# Substitutions in a minibinder against the methyltransferase Rrg1

The starting design was a 76-residue helical minibinder, modelled against helices, strands and a loop of the glucose-inducible SAM-dependent methyltransferase Rrg1 from Chaetothyriales.

Target sequence, possibly a single domain: MLRHFSIPCGRDARLCLNIAEPALRAQGLSLQTWASSFVLASLLHKLSIDLSSPASIPVLELGAGTGLVGLTAAALWKSPVILTDLPPIVPGLASNIKLNAATVKAIVECGSLDWSNPETLTLQGGTLYHTEKDKARVILAADTVYSEEHPELLSKAILRWLAPGPSSRVILTYPMRVAYLDQIRELWQLLEKGGLEALHEGREQADLDAWDDEGLCEWSVWRWQQNSTHTEQRHTET

Starting binder: MKRNSTMRMYMRMTEDEREVADEVFRRAANGEDWEVDEEVFRIYARALGVDTDDPEFSREELIEEISEFIEQISRR

Computed backbone of the complex, before any changes:
Amino acid sequence: MLRHFSIPCGRDARLCLNIAEPALRAQGLSLQTWASSFVLASLLHKLSIDLSSPASIPVLELGAGTGLVGLTAAALWKSPVILTDLPPIVPGLASNIKLNAATVKAIVECGSLDWSNPETLTLQGGTLYHTEKDKARVILAADTVYSEEHPELLSKAILRWLAPGPSSRVILTYPMRVAYLDQIRELWQLLEKGGLEALHEGREQADLDAWDDEGLCEWSVWRWQQNSTHTEQRHTET
Amino acid sequence: MKRNSTMRMYMRMTEDEREVADEVFRRAANGEDWEVDEEVFRIYARALGVDTDDPEFSREELIEEISEFIEQISRR
């Protein structure tokens, strides 16, 4: 199914993106654009993001699904973005990159990153990234915590891929449903234990007329704790 | 909404307080009778860090906010 999204990108400005949503039911996957993904995409223009400190991957999306959030980030921040998900999802991400090439001028690539083996990212062309050498300045994850194993898997991937330094950010959204509260709470605990802290957070009600999955979404922006060993070295050392 | 995010509030609840809150969510989701009684109100007020001595504080407004939240998070 092809969907058209109008994303806020300024006071009166909108970014228009086209998203194909393939059916993957045979693999137990529901690949569609969720309200929490639209909420995150719509939030990005309000965020102050500092990409001036170099990283192998300026912006990394974990669990990109159809790629709406990462494509929005590429367009708004004019920055390279890598979209990642499980291998069956990656061909759909590649299609959505192509569909929006006229609108999104920054380089967008896609590949596979399995959170159960989180240290390796494989681009569709075969290029390999590894957390020993490669880090991301900004990590995006929308609607990625809906099973009991997700908090540990996602937090591990975040903590392995996030670049050190005070400008690094993790930006999350999740639907606020009773069924998910324990998993989201566990994710918060694991991120804090791993050295991150929530800097900003908020709540958005998804437009009921536009969204089948309806409901309250929350978002949070994370950074390394100020006294963490993951912050950039002091000026006198660099 | 004028309060802290739902997750920060929920993180402040004790295990026993979450059990009470979760039972109200279950009832609301199932279409059973529920209410913001004195126990539920105290749990939310404490978790939200509400200053009941603030001259702008309204118990009725907070009950409405809690009720709306319960309805929203329990919606299918």

Binder helix 1 laid M7, Y10 and M11 over a target patch including M176, L181, R185 and W188, while its T6 and R8 reached the target's charged strand residues E201, R203 and E218. Helix 2 brought F25 against target V178 and L181, and helix 4 contributed F69 and I73. All structures and binding effects here were computed, and none was tested experimentally. Substitutions always refer to the binder.

## 1. R8A

Predicted binding by the R8A mutant trailed that of the parent sequence. In helix 1, R8 had rested against target W188 and formed a salt bridge with target E201. Alanine has neither the reach nor the charge for this, which probably explained the drop, although the mutant could not be placed reliably.

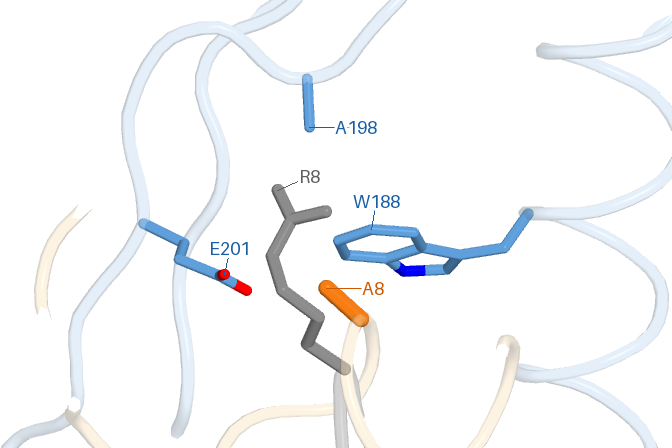
R8A beside target W188, A198 and E201, with the old side chain gray, the new one orange and target residues blue. Each close-up shows one of several predicted models, with close polar atoms joined by dashes; the text counts only contacts that most of the models share.

## 2. I73Q

With I73Q, the binder likely ranked below the parent sequence. I73 in helix 4 had nestled among target M176, R177, V178 and L181. No dependable arrangement emerged for the mutant, but a polar amide presumably suited this largely greasy patch poorly.

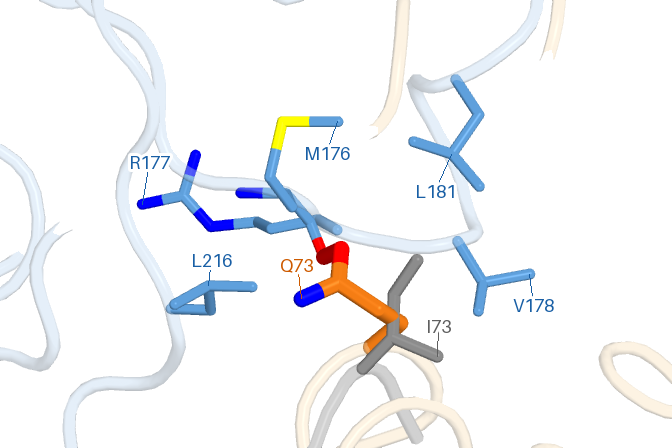
I73Q with target M176, R177, V178, L181 and L216.

## 3. Y10D

Y10D was predicted to disfavor complex formation. The helix 1 tyrosine had leaned on target L181 and R185, whereas the mutant's docking was uncertain. Aspartate removed nonpolar surface and may have been repelled by nearby target D182.

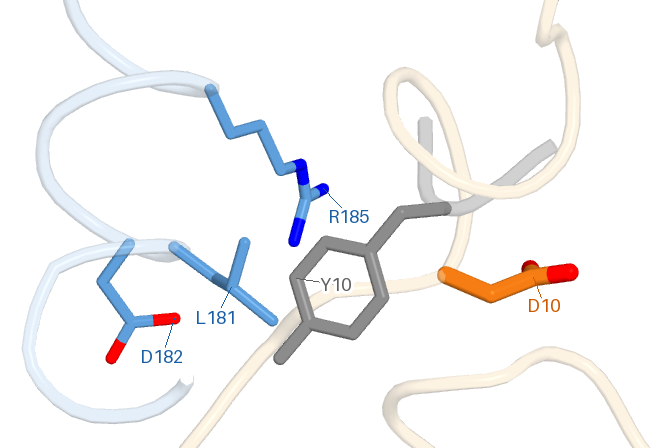
Y10D with target L181, D182 and R185.

## 4. M11G

The M11G mutant was expected to associate less readily than the parent sequence. M11 had covered target R185, W188 and Q189, and without it the binder found no convincing position. Glycine probably both gave up that packing and loosened helix 1.

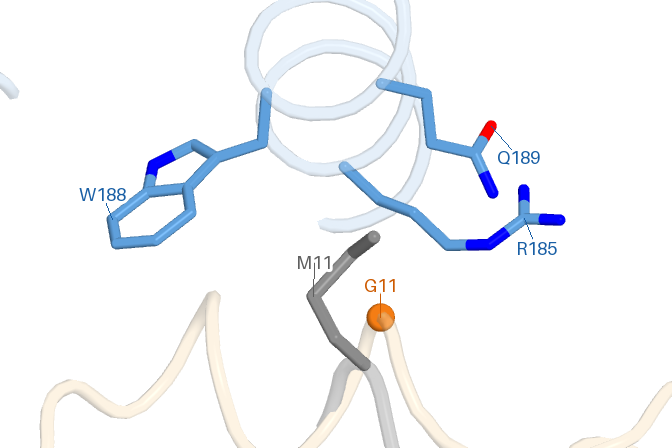
M11G with target R185, W188 and Q189.

## 5. Y10L

Once Y10L went in, the parent sequence was far outperformed in predicted binding. Where tyrosine had pressed against target L181 and R185, leucine only grazed target M176 and L181. Elsewhere, binder D22 gained a salt bridge to target R185, and binder T6 lost a backbone hydrogen bond to target E218.

Removing the bulky ring may have freed that arginine to pair with D22. Smaller size alone had not sufficed in Y10D, so leucine's nonpolar, helix-friendly character probably mattered too. This mutant became the parent sequence.

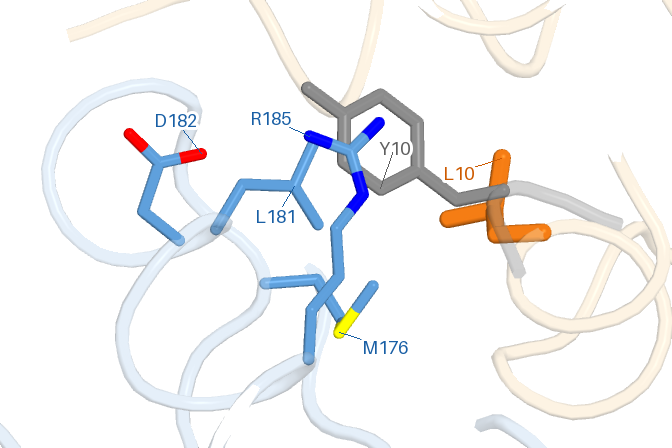
Y10L with target M176, L181, D182 and R185.

## 6. M11A/I73L

Computed binding by M11A/I73L fell far behind that of the parent sequence. M11 had lain across target R185, W188 and Q189, while I73 had packed around target V178 and shared a backbone hydrogen bond with it. Alanine shortened one side chain and leucine moved the other's branch point. Either could have spoiled the fit, and with no trustworthy structure or matching single mutants, their effects could not be separated.

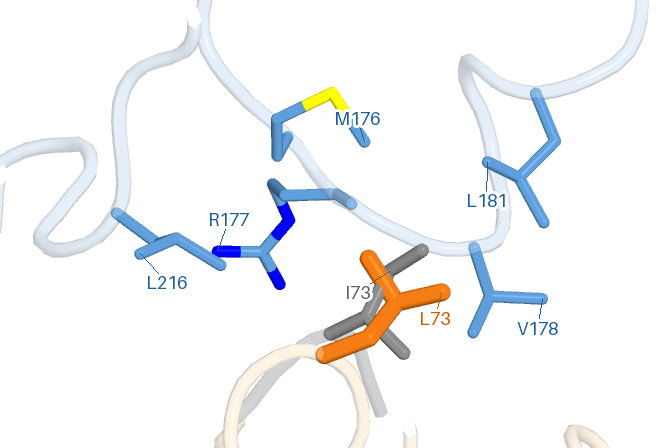
I73L with target M176, R177, V178, L181 and L216.

## 7. F69E

F69E placed the binder below the parent sequence in predicted affinity. On helix 4, the ring's contact with target L216 gave way to a salt bridge with target R203, and binder T6 regained its backbone hydrogen bond to target E218. The polar gains apparently did not repay the lost hydrophobic packing, perhaps because water competes for surface charges.

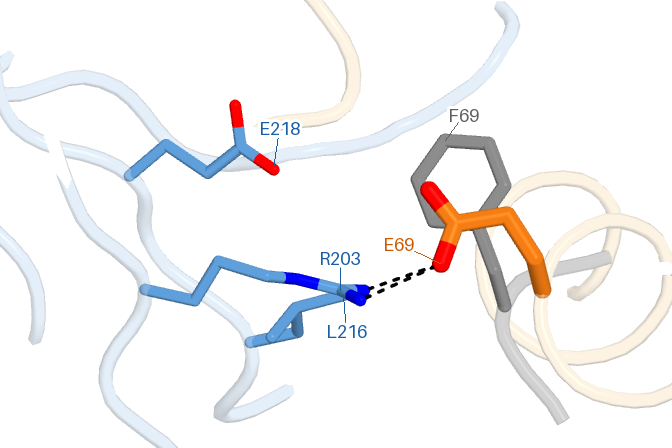
F69E with target R203, L216 and E218.

## 8. D22V

In the models, D22V strongly disfavored complex formation. D22 in helix 2 had paired with target R185, despite lying near the like charge of target D182. The mutant's placement was unresolved, but losing the salt bridge plausibly outweighed any relief from repulsion, and β-branched valine is also a poor helix former.

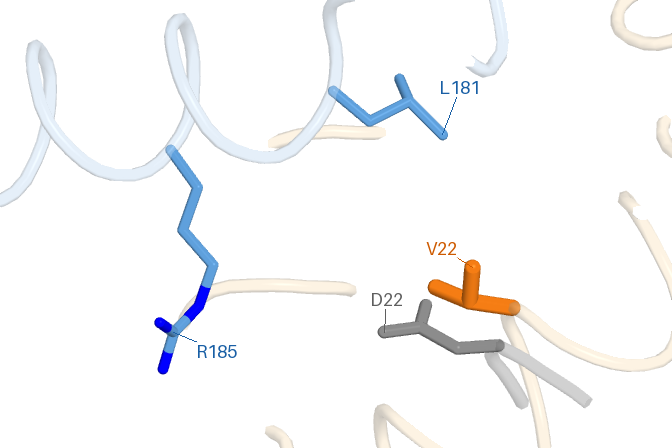
D22V with target L181 and R185.

## 9. Q72L

The Q72L mutant was predicted to associate about as readily as the parent sequence. The helix 4 glutamine had hydrogen-bonded to target Q205, while leucine brushed target M176, R203, Q205 and L216. Light packing seemingly offset the lost bond, and Q72 was retained.

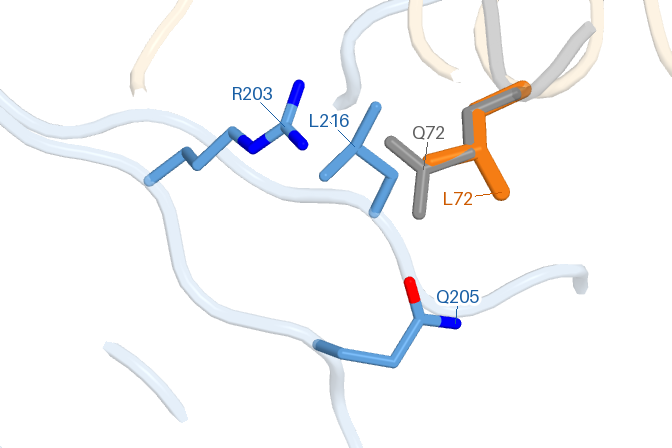
Q72L with target R203, Q205 and L216.

## 10. A29V

With A29V in place, the parent sequence was overtaken in modelled binding. A29 in helix 2 had made no consistent target contact, but valine reached target V178. It probably extended the hydrophobic cover already supplied there by binder F25 and I73. A29V was carried forward with Y10L.

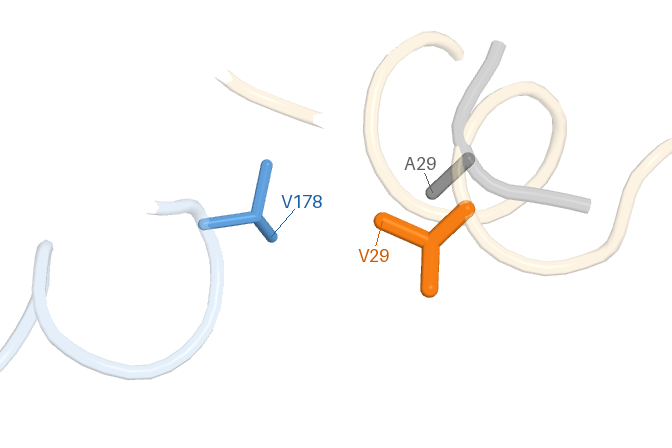
A29V with target V178.

## 11. M7I

Predicted binding by M7I fell short of that of the parent sequence. Both side chains, from helix 1, contacted target M176, I184, R185 and W188. Binder T6 and L10 gained packing against target M176 and L181 respectively, while binder R8 lost a hydrogen bond to the backbone of target A198. These contacts did not clearly explain the decline, though flexible methionine may have fitted better than branched isoleucine.

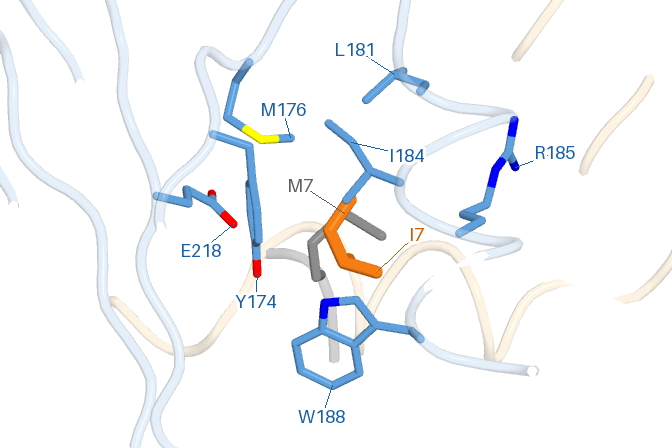
M7I with surrounding target residues, including M176, I184, R185 and W188.

## 12. R3F/R76K

With R3F/R76K, the binder was predicted to rank above the parent sequence. Both positions lay in terminal loops. F3 skimmed target R203 much as R3 had, whereas K76 turned a glancing contact with target R177 into a backbone hydrogen bond. Binder T6 and M7 also gained backbone hydrogen bonds to target E201.

Both ends of the binder may have settled more snugly, but neither substitution was tried alone, so the credit belonged to the pair. Both joined the parent sequence.

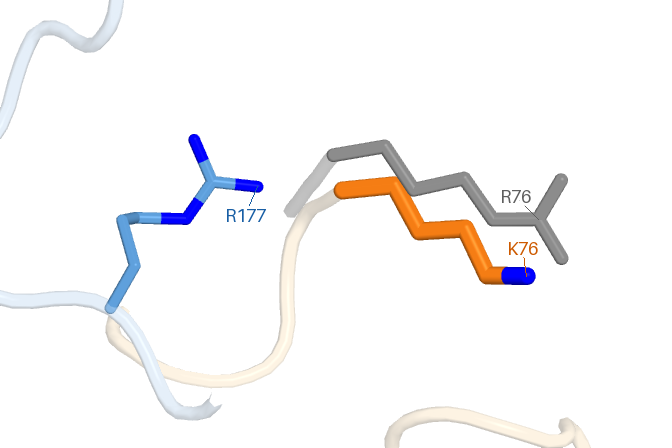
R76K with target R177.

## 13. M1D

M1D likely left complex formation unaffected. The N-terminal methionine had had no lasting partner, and aspartate formed a salt bridge with target R203. An exposed ion pair on a presumably mobile tail may have been worth little. M1 stayed.

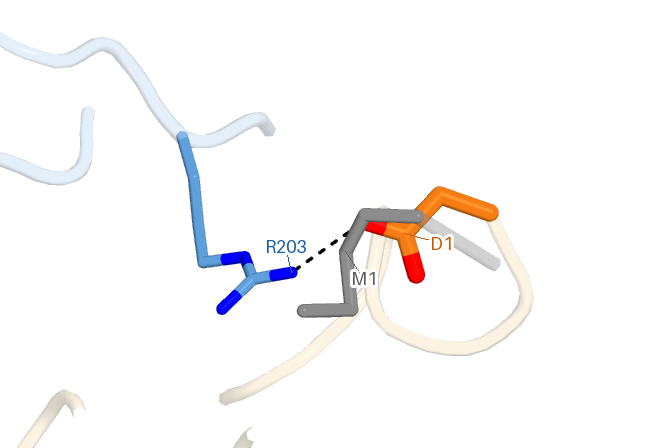
M1D with target R203.

## 14. D22L

The D22L mutant was computed to associate less readily than the parent sequence. Leucine packed against target L181 and D182 but gave up the salt bridge to target R185. Helix 1 contacts also shifted: binder S5, R8 and L10 gained interactions, while T6 lost some with target E201 and E218, and M7 slipped off target M176. Together with D22V, this suggested that the charge pair was worth more here than nonpolar surface.

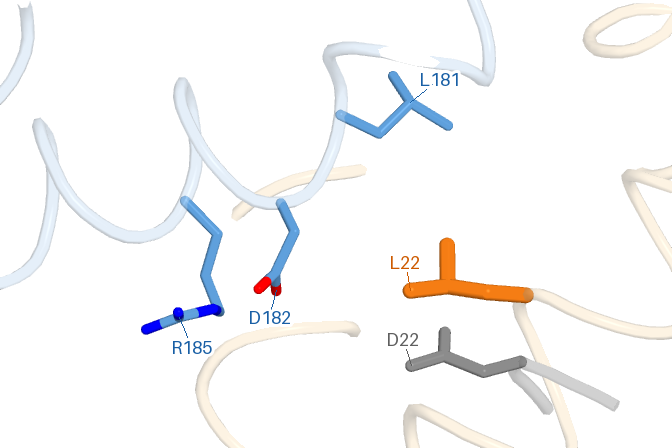
D22L with target L181, D182 and R185.

## 15. M7R/I73W

Against M7R/I73W, the parent sequence remained by far the better predicted binder. M7 had sat among target M176, I184, R185 and W188, and I73 against target M176 and V178. The mutant yielded no credible complex. Arginine may have forced a charge into a mostly nonpolar site beside target R185, and tryptophan may have been too large, but the blame could not be divided.

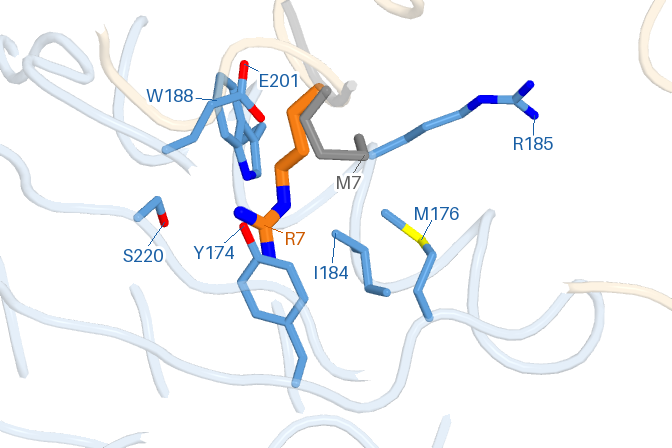
M7R, laid onto the parent sequence's pose, with target residues including M176, I184, R185, W188 and E201.

## 16. N4V/S74T

Modelled binding by N4V/S74T lagged that of the parent sequence. Loop position 4 stayed in faint contact with target E201 and G202, now also grazing R203, while T74 in helix 4 settled more firmly on target V178 than serine had. Binder M7 gained contacts with target Y174 and E218, and binder R8 with target E201, but T6 and M7 lost their backbone hydrogen bonds to that same E201. This loss may have dominated, though it could not be traced to either substitution. Neither was kept.

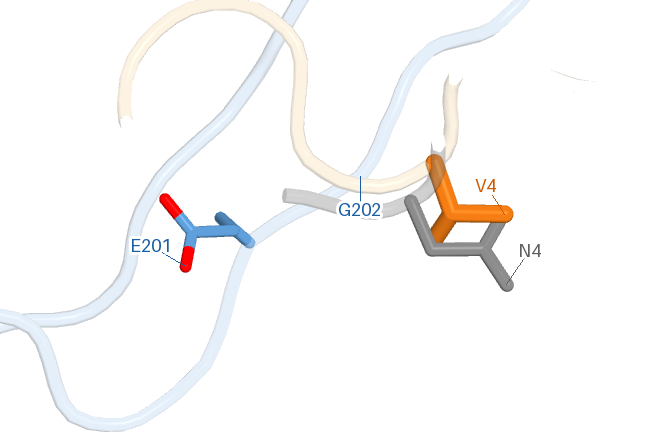
N4V with target E201 and G202.

## The resulting design and what the target wanted

The best design carried R3F/Y10L/A29V/R76K. It ranked far above the start in predicted binding, and its interface was modelled with confidence.

Final binder: MKFNSTMRMLMRMTEDEREVADEVFRRAVNGEDWEVDEEVFRIYARALGVDTDDPEFSREELIEEISEFIEQISRK

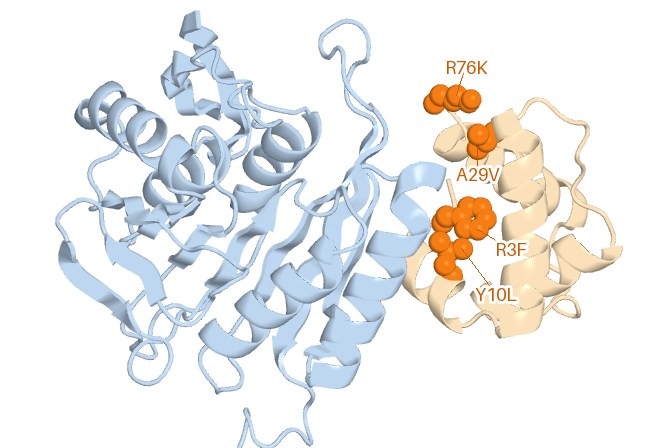
The final complex, with the target pale blue, the binder pale orange and the side chains of R3F/Y10L/A29V/R76K as orange spheres.

The predictions favored hydrophobic packing in two areas: binder M7 and M11 against the target helix bearing R185 and W188, and binder F25, V29 and I73 around target V178. On the binder, they preferred methionine to isoleucine at 7, leucine to tyrosine or aspartate at 10, and phenylalanine to glutamate at 69.

Around that packing, they favored a basic residue at binder position 8 facing target E201 and an acidic one at 22 facing target R185. The best model also kept binder T6 hydrogen-bonded to target E201, R203 and E218, with binder F3 and K76 supported only as a pair.

The models argued against truncating R8 or M11, putting a polar residue at 73, or making 22 hydrophobic. New salt bridges to target R203 brought no predicted gain, whether added from the binder's tail or at the expense of existing packing.